Biochemist: Which surface does this 78-residue minibinder cover on its target, a universal stress protein from Amycolatopsis?

The target: MDLNDAPVVVGVDGSPASRAALRWAVTEAAATGREVRAVAAWSYAPALEPGGTVLPVDEMAAAHRRTLDEVIARTVGKEPGVKVDALLIEGDPVDALLEASKDASLLALGSHGRGLLMTALLGSVSARCLRRATCPVLIFPAQVVPDEPADDLATSA

The starting binder: MSAFEEFVEASREAFELARRLGVQLDVSLDGEGRLTVRVVPLEEVARRGRSALNGPPLREKARKMLDAWDEYRRSRRR

The two are predicted to dock like this:
């Protein structure tokens, strides 16, 4: 494995911690000439919509892709100055992250998910990735979030 | 080799040793941007070979990782 060109892989779920990881990765990729691979996992769970209609898998995937693109743009801008490869993968988040990071220099993950999701992804995902990943895993806590609380935010989060 | 690449290399060495020892390394940032490394034993190891969990070789690899991170942080502040 050639680590000099290996990408930095980031698990992205929109949480403050995952956005901090993505911002860090983009900054480092710009400094070292690496690419960033932003990975989001999702599950097609065909719960019936009110009215008995199930959205096609393609439409649900497209909606998740738009969300991923929006999170990336909101976090690092539409033109971050480095290649950010946005990967949306259906399936178990651990399997998705492990596959996407097989050739990575580093896998960066937030310590917990989106606020209202409270996703166990961070607890069990980080443990399973740490146990199984072939590259180092770095965990980003939410308190390094871009809000820069010391400046102007304190409350607007 | 850049400070980031040194951190990645030191991290790879520490994670590889931890896997051989049957322990998990939890590597995370604290609220001040410092790197924290915790050694978490797997169930089987926690019952028996506790002295190997934080023995000198793993501690040395973790120290190298922490030092490389500190150097990386200093290079970013410029």
């Amino acid at each position: 494995m050639d680590l000099n060109d290996a990408p930095v892989v980031v698990g992205v779920d929109g949480s403050p911690a995952s956005r901090a990881a993505l911002r860090w990765a983009v900054t480092e990729a710009a400094a070292t000439g690496r690419e960033v691979r932003a990975v989001a996992a999702w599950s097609y769970a065909p719960a019936l919509e009110p009215g008995g209609t199930v959205l096609p898998v393609d439409e649900m995937a497209a909606a998740h892709r738009r969300t991923l693109d929006e999170v990336i743009a909101r976090t690092v801008g539409k033109e971050p100055g480095v290649k950010v490869d946005a990967l949306l993968i259906e399936g178990d988040p651990v399997d998705a992250l492990l596959e996407a990071s097989k050739d990575a220099s580093l896998l960066a993950l937030g310590s917990h998910g989106r606020g209202l999701l409270m996703t166990a992804l961070l607890g069990s995902v980080s443990a399973r990735c740490l146990r199984r990943a072939t590259c180092p895993v770095l965990i980003f806590p939410a308190q390094v979030v871009p809000d820069e609380p010391a400046d102007d935010l304190a409350t607007s989060a | 080799m850049s400070a980031f690449e040194e951190f990645v290399e030191a991290s790879r060495e520490a994670f590889e040793l931890a896997r051989r020892l049957g322990v998990q390394l939890d590597v995370s940032l604290d609220g001040e941007g410092r790197l924290t490394v915790r050694v978490v034993p797997l169930e089987e190891v926690a019952r028996r070979g506790r002295s190997a969990l934080n023995g000198p070789p793993l501690r040395e690899k973790a120290r190298k990782m922490l030092d490389a991170w500190d150097e990386y942080r200093r290079s970013r502040r410029r």

Structural biologist: The binder's first strand pairs with the target's strand at I139. Its helices cover the neighboring patch, from the target's W24, E28 and T32 across to S105 and P136. Every structure and binding effect here is computed, not measured.

Biochemist: Take Q24E+L25K+L42V. Binder Q24 rests on target L130, while L25 and L42 graze L130 and R131. Is the change predicted to be neutral for binding?

Structural biologist: No, detrimental, with no reliable pose. New charges beside greasy L130 may be unwelcome. We keep the parent sequence, our best design so far.

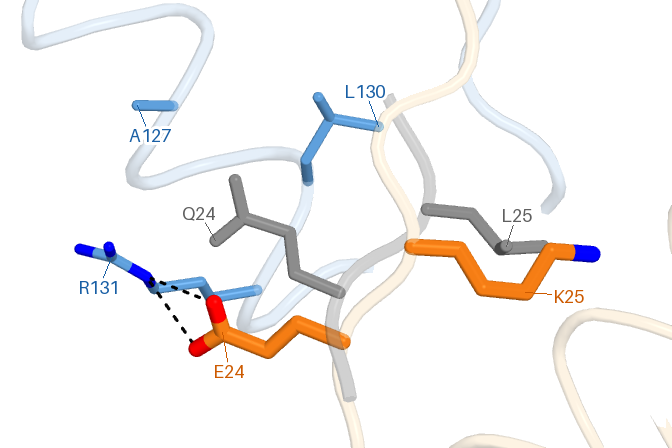
Q24E+L25K near target L130 and R131, with old side chains gray, new ones orange and target residues blue. In every panel, a dashed line is a polar contact in that particular model; a bond that most other predictions lack is treated as absent in the text.

Biochemist: In F4Y+R12L+L25I, binder F4 lies against target W24, E28 and T32, R12 against L3, and L25 brushes L130. Would swapping it in improve predicted binding?

Structural biologist: No, a large setback, without a dependable pose. Tyrosine's hydroxyl might fit poorly, but the edits aren't separated.

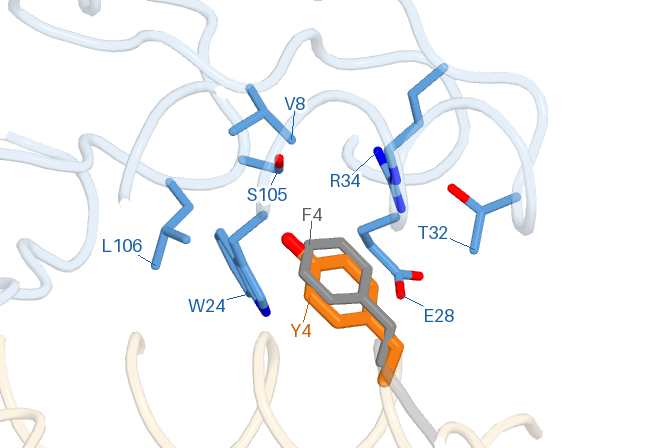
F4Y overlaid on the parent's pose, near target W24, E28 and T32.

Biochemist: With E5D+V8L+D26E, binder E5 grazes target R34, V8 meets S105, and D26 grazes L130. A predicted improvement or regression?

Structural biologist: An improvement, and it becomes the parent sequence. D5 forms a salt bridge with R34, L8 reaches L106 as well as S105, and E26 skims L122. Binder L29 also gains target W24. Charge pairing and extra hydrophobic contact plausibly help, though no edit earns individual credit.

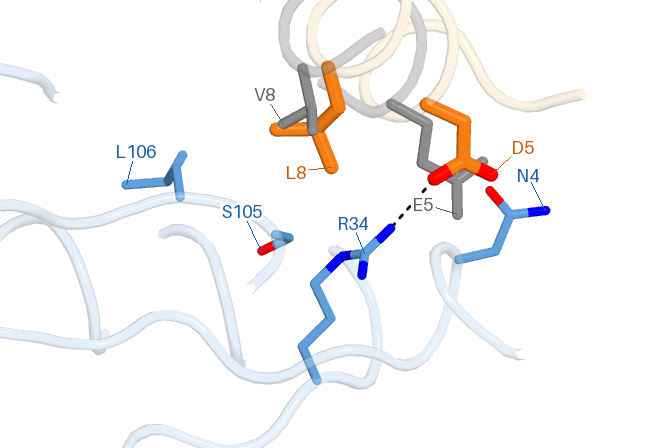
V8L and E5D near target R34, S105 and L106.

Biochemist: D30E+R73T changes binder strand and helix positions without steady target contacts. Is it neutral in the predictions?

Structural biologist: Yes, about neutral, so the parent stays. Neither new residue engages the target, which may be why, although the pose shifts.

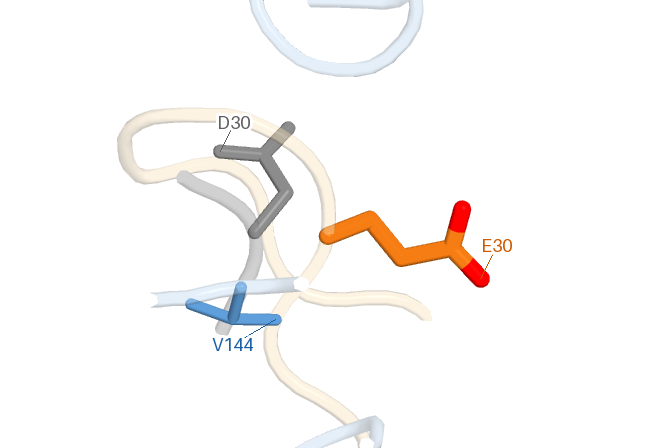
D30E near target V144.

Biochemist: Binder R19, in the first helix, hydrogen-bonds to the backbone of target A133. Would R19A improve our predicted binding?

Structural biologist: No, a setback, and the pose becomes uncertain. Alanine's side chain cannot donate a hydrogen bond, so an anchor to that loop is probably lost.

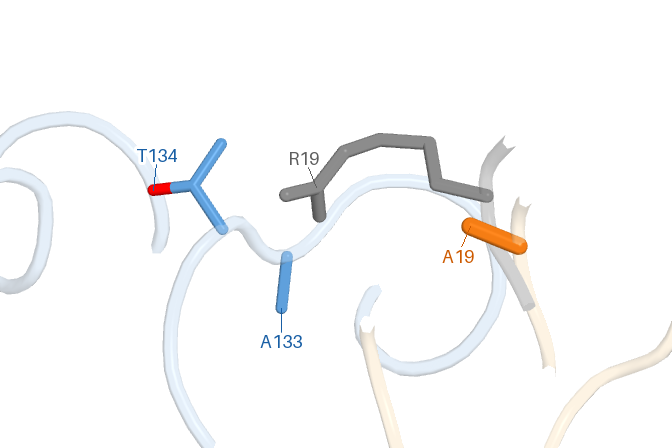
R19A beside target A133 and T134.

Biochemist: Consider L8Y+R19M+R76N. Binder L8 touches target S105 and L106, R19 bonds to A133, and R76 pairs with E28 and touches A31. Is the forecast an improvement or a regression?

Structural biologist: A large regression, with no convincing pose. Methionine cannot replace arginine's hydrogen bond, asparagine cannot form a salt bridge, and tyrosine may crowd the site.

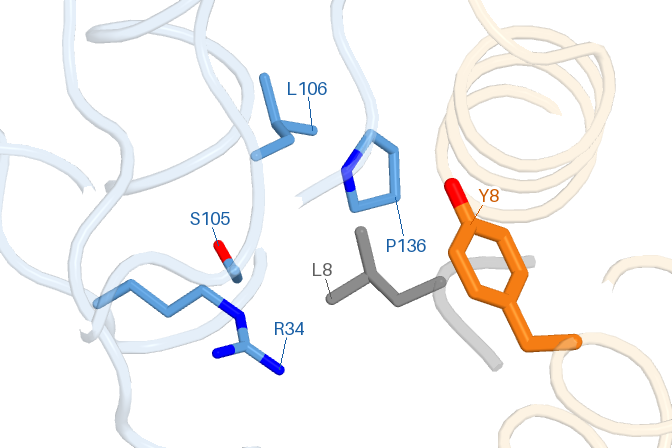
L8Y overlaid on the parent's pose, near target S105 and L106.

Biochemist: In E26A+L29P+Y72F, binder E26 skims target L122, and Y72 hydrogen-bonds to E28. L29 contacts W24 and F140 and bonds backbone to backbone with I139. Is the expected effect neutral?

Structural biologist: No, detrimental. The pose shifts: A26 grazes I139, P29 keeps only F140, and F72 meets T32. Proline lacks a backbone NH and phenylalanine a hydroxyl, which likely explains the lost hydrogen bonds. A new bond from binder S28 to I139 apparently doesn't compensate.

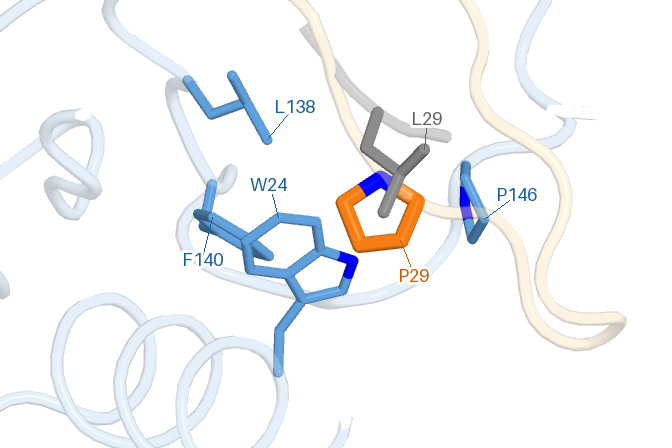
L29P near target W24, L138 and F140.

Biochemist: For F4W+R12Q+R76N, binder F4 sits on target E28 and T32, R12 brushes L3 and P136, and R76 pairs with E28. Would the swap improve modelled binding?

Structural biologist: No, a large setback, leaving no trustworthy pose. Tryptophan may be too bulky, and the salt bridge is again removed. Either could matter.

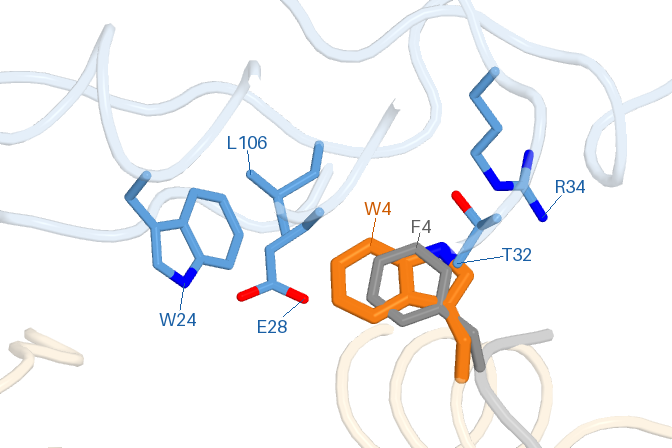
F4W near target W24, E28 and T32.

Biochemist: Binder S28, in the pairing strand, touches target I139 and P141. Is S28T a computed improvement or regression?

Structural biologist: An improvement, and we carry it forward. T28 touches just I139, while neighboring L29 gains target L138. Threonine's branched side chain favors strands, so it may steady the pairing.

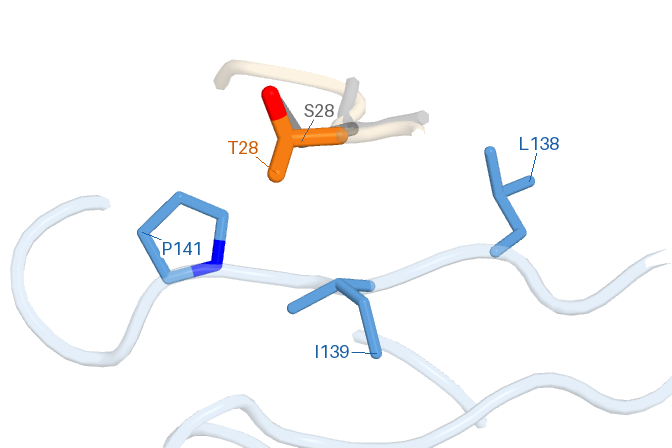
S28T beside target L138, I139 and P141.

Biochemist: Binder S11, in the first helix, sits against target P136. Is S11H predicted to be neutral?

Structural biologist: No, strongly detrimental, with no settled pose. Histidine's ring may lack room among its present neighbors.

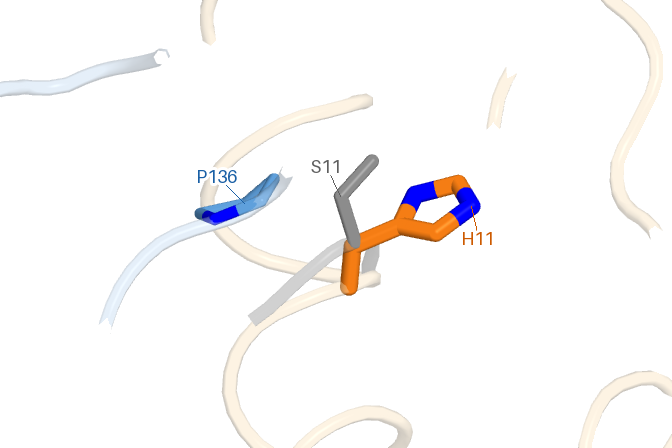
S11H beside target P136.

Biochemist: In F4L+L8V+D30L, binder F4 contacts target T32, L8 contacts S105 and L106, and D30 grazes V144. Would adopting it improve predicted binding?

Structural biologist: No, a setback. In a shifted pose, L4 touches W24, E28 and T32, and L30 reaches V145. But V8 misses L106, and binder L29 loses target W24 and L138. Those hydrophobic losses may outweigh the gains.

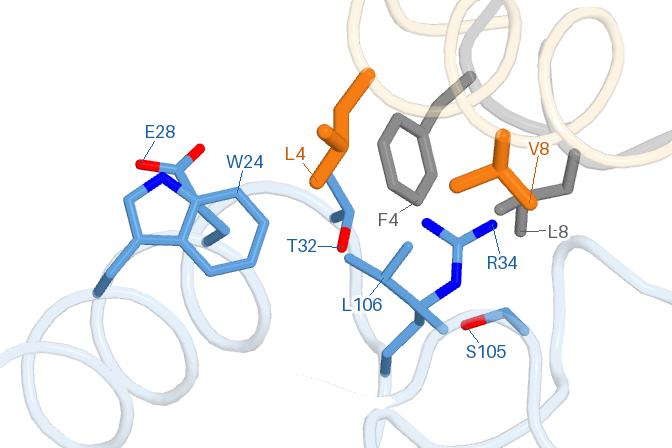
F4L and L8V near target W24, T32 and L106.

Biochemist: Binder V39, in the second strand, has no steady target contact. Is V39I expected to be an improvement or a regression?

Structural biologist: Neither; it performs on par, and the parent stays. I39 also stays clear of the target, presumably making the extra carbon unimportant.

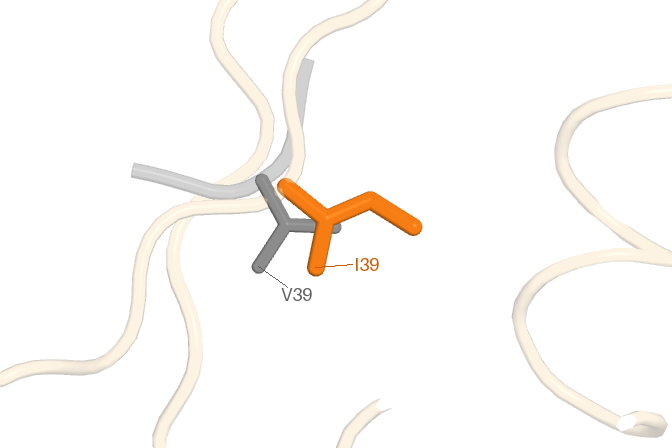
V39I, with no target residue close enough to draw.

Biochemist: With L8A+R12A+Y72F, binder L8 rests on target S105 and L106, R12 rests on P136, and Y72 bonds to E28. Neutral for predicted binding?

Structural biologist: No, strongly detrimental, and no pose is credible. Trimming two contacting side chains and removing a hydroxyl probably strips away too much.

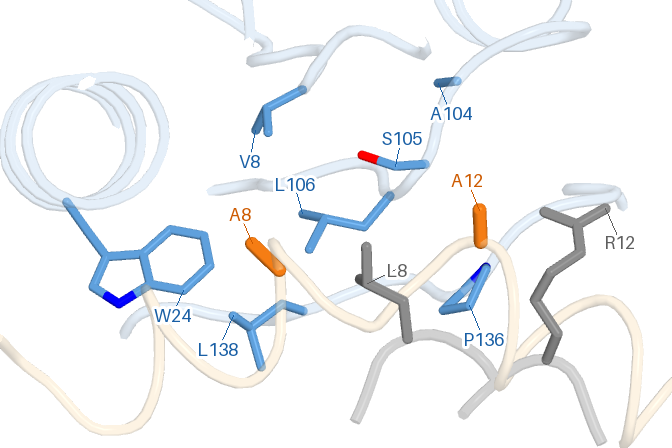
L8A and R12A overlaid on the parent's pose, near target S105, L106 and P136.

Biochemist: In S11H+V27A, binder S11 touches target P136, while V27 touches L138 and bonds to the I139 backbone. Would it improve on the parent's predicted binding?

Structural biologist: Yes, an improvement, giving a new parent sequence. H11 sits on P136, and A27 keeps the backbone bond but releases L138. The pose shifts, with binder R12 bonding to target A104's backbone and F15 gaining T134 and C135. Since S11H alone fared badly, the smaller alanine may make room for histidine. We have no candidate with V27A alone.

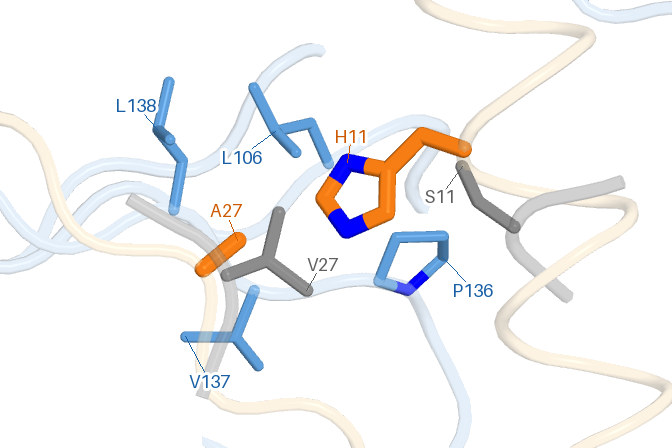
V27A and S11H near target P136 and L138.

Biochemist: Binder Q24 now lies against target L130 and hydrogen-bonds to its backbone. Is Q24L a predicted improvement or regression?

Structural biologist: A large regression, with no reliable pose. Glutamine's amide can donate a hydrogen bond, whereas neither leucine nor the earlier glutamate can. That bond seems more valuable than extra hydrophobicity.

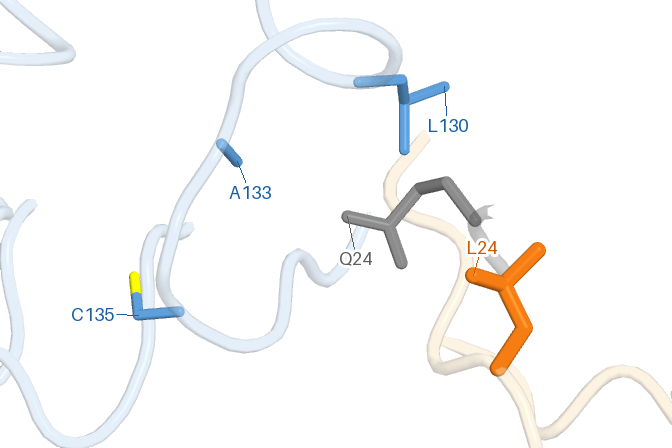
Q24L overlaid on the parent's pose, near target L130 and A133.

Biochemist: For V39I+L42R+L53A, binder L42, in a loop, leans on target R131; the others lack steady target contacts. Is the computed effect neutral?

Structural biologist: No, strongly detrimental, and the pose is uncertain. V39I was harmless earlier, so I suspect repulsion between the arginines, or L53A loosening the binder's fold.

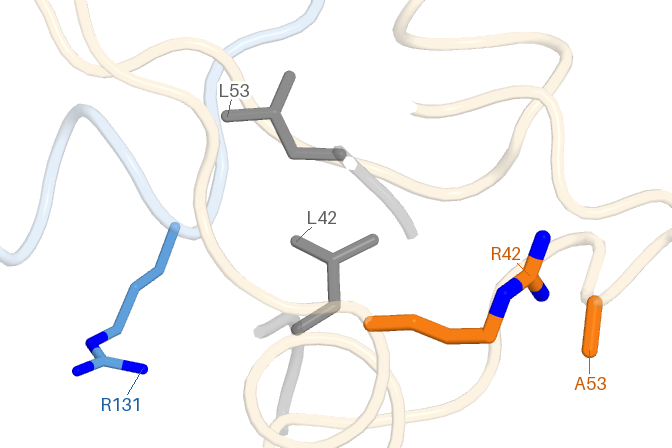
L42R and L53A overlaid on the parent's pose, with target R131.

Biochemist: In A52P+W69Y, binder A52 has no steady target contact, while W69 covers target W24 and L138. Would swapping it in improve expected binding?

Structural biologist: No, a large setback, without a convincing pose. Proline may disrupt the second helix, and tyrosine offers less hydrophobic surface. We can't separate those effects.

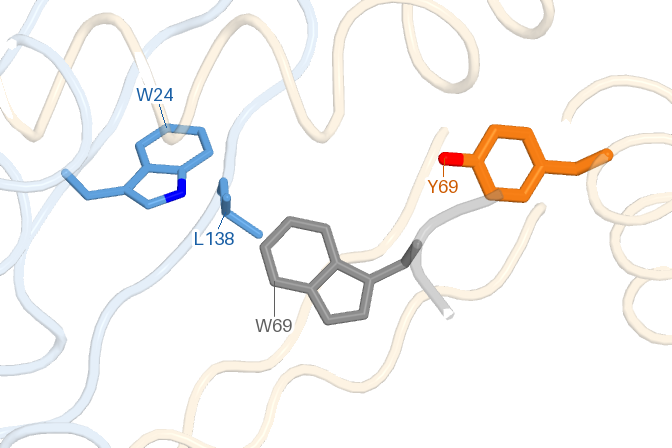
W69Y overlaid on the parent's pose, near target W24 and L138.

Biochemist: Which design comes out best overall?

Structural biologist: The one carrying E5D+V8L+S11H+D26E+V27A+S28T. It is predicted to bind far better than the start, with a confidently modelled interface.

Its sequence: MSAFDEFLEAHREAFELARRLGVQLEATLDGEGRLTVRVVPLEEVARRGRSALNGPPLREKARKMLDAWDEYRRSRRR

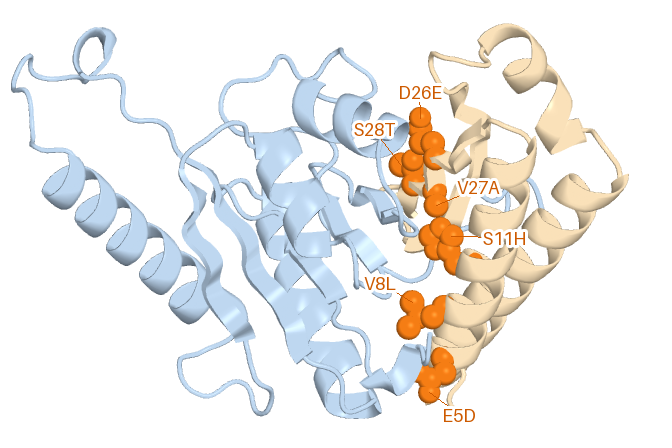
The final complex, target pale blue and binder pale orange, with side chains that differ from the start as orange spheres.

Biochemist: So what does this target want from a binder?

Structural biologist: The predictions favor a strand whose positions 27 and 29 pair with target I139, with threonine at 28 and leucine at 29. They also favor hydrophobic cover: binder F4 and W69 over target W24, L8 on L106, and F15 by P136. Around that, binder R19 and Q24 supply hydrogen bonds to the backbone at target A133 and L130, and R12 to A104. Binder D5 complements target R34, while Y72 and R76 engage E28.

The clearest things to avoid are losing the donors at binder positions 19 and 24, and placing histidine at 11 while valine remains at 27. Proline in the pairing strand, larger aromatics at 4 or 8, and arginine facing target R131 also look unfavorable, though that evidence comes only from combined edits.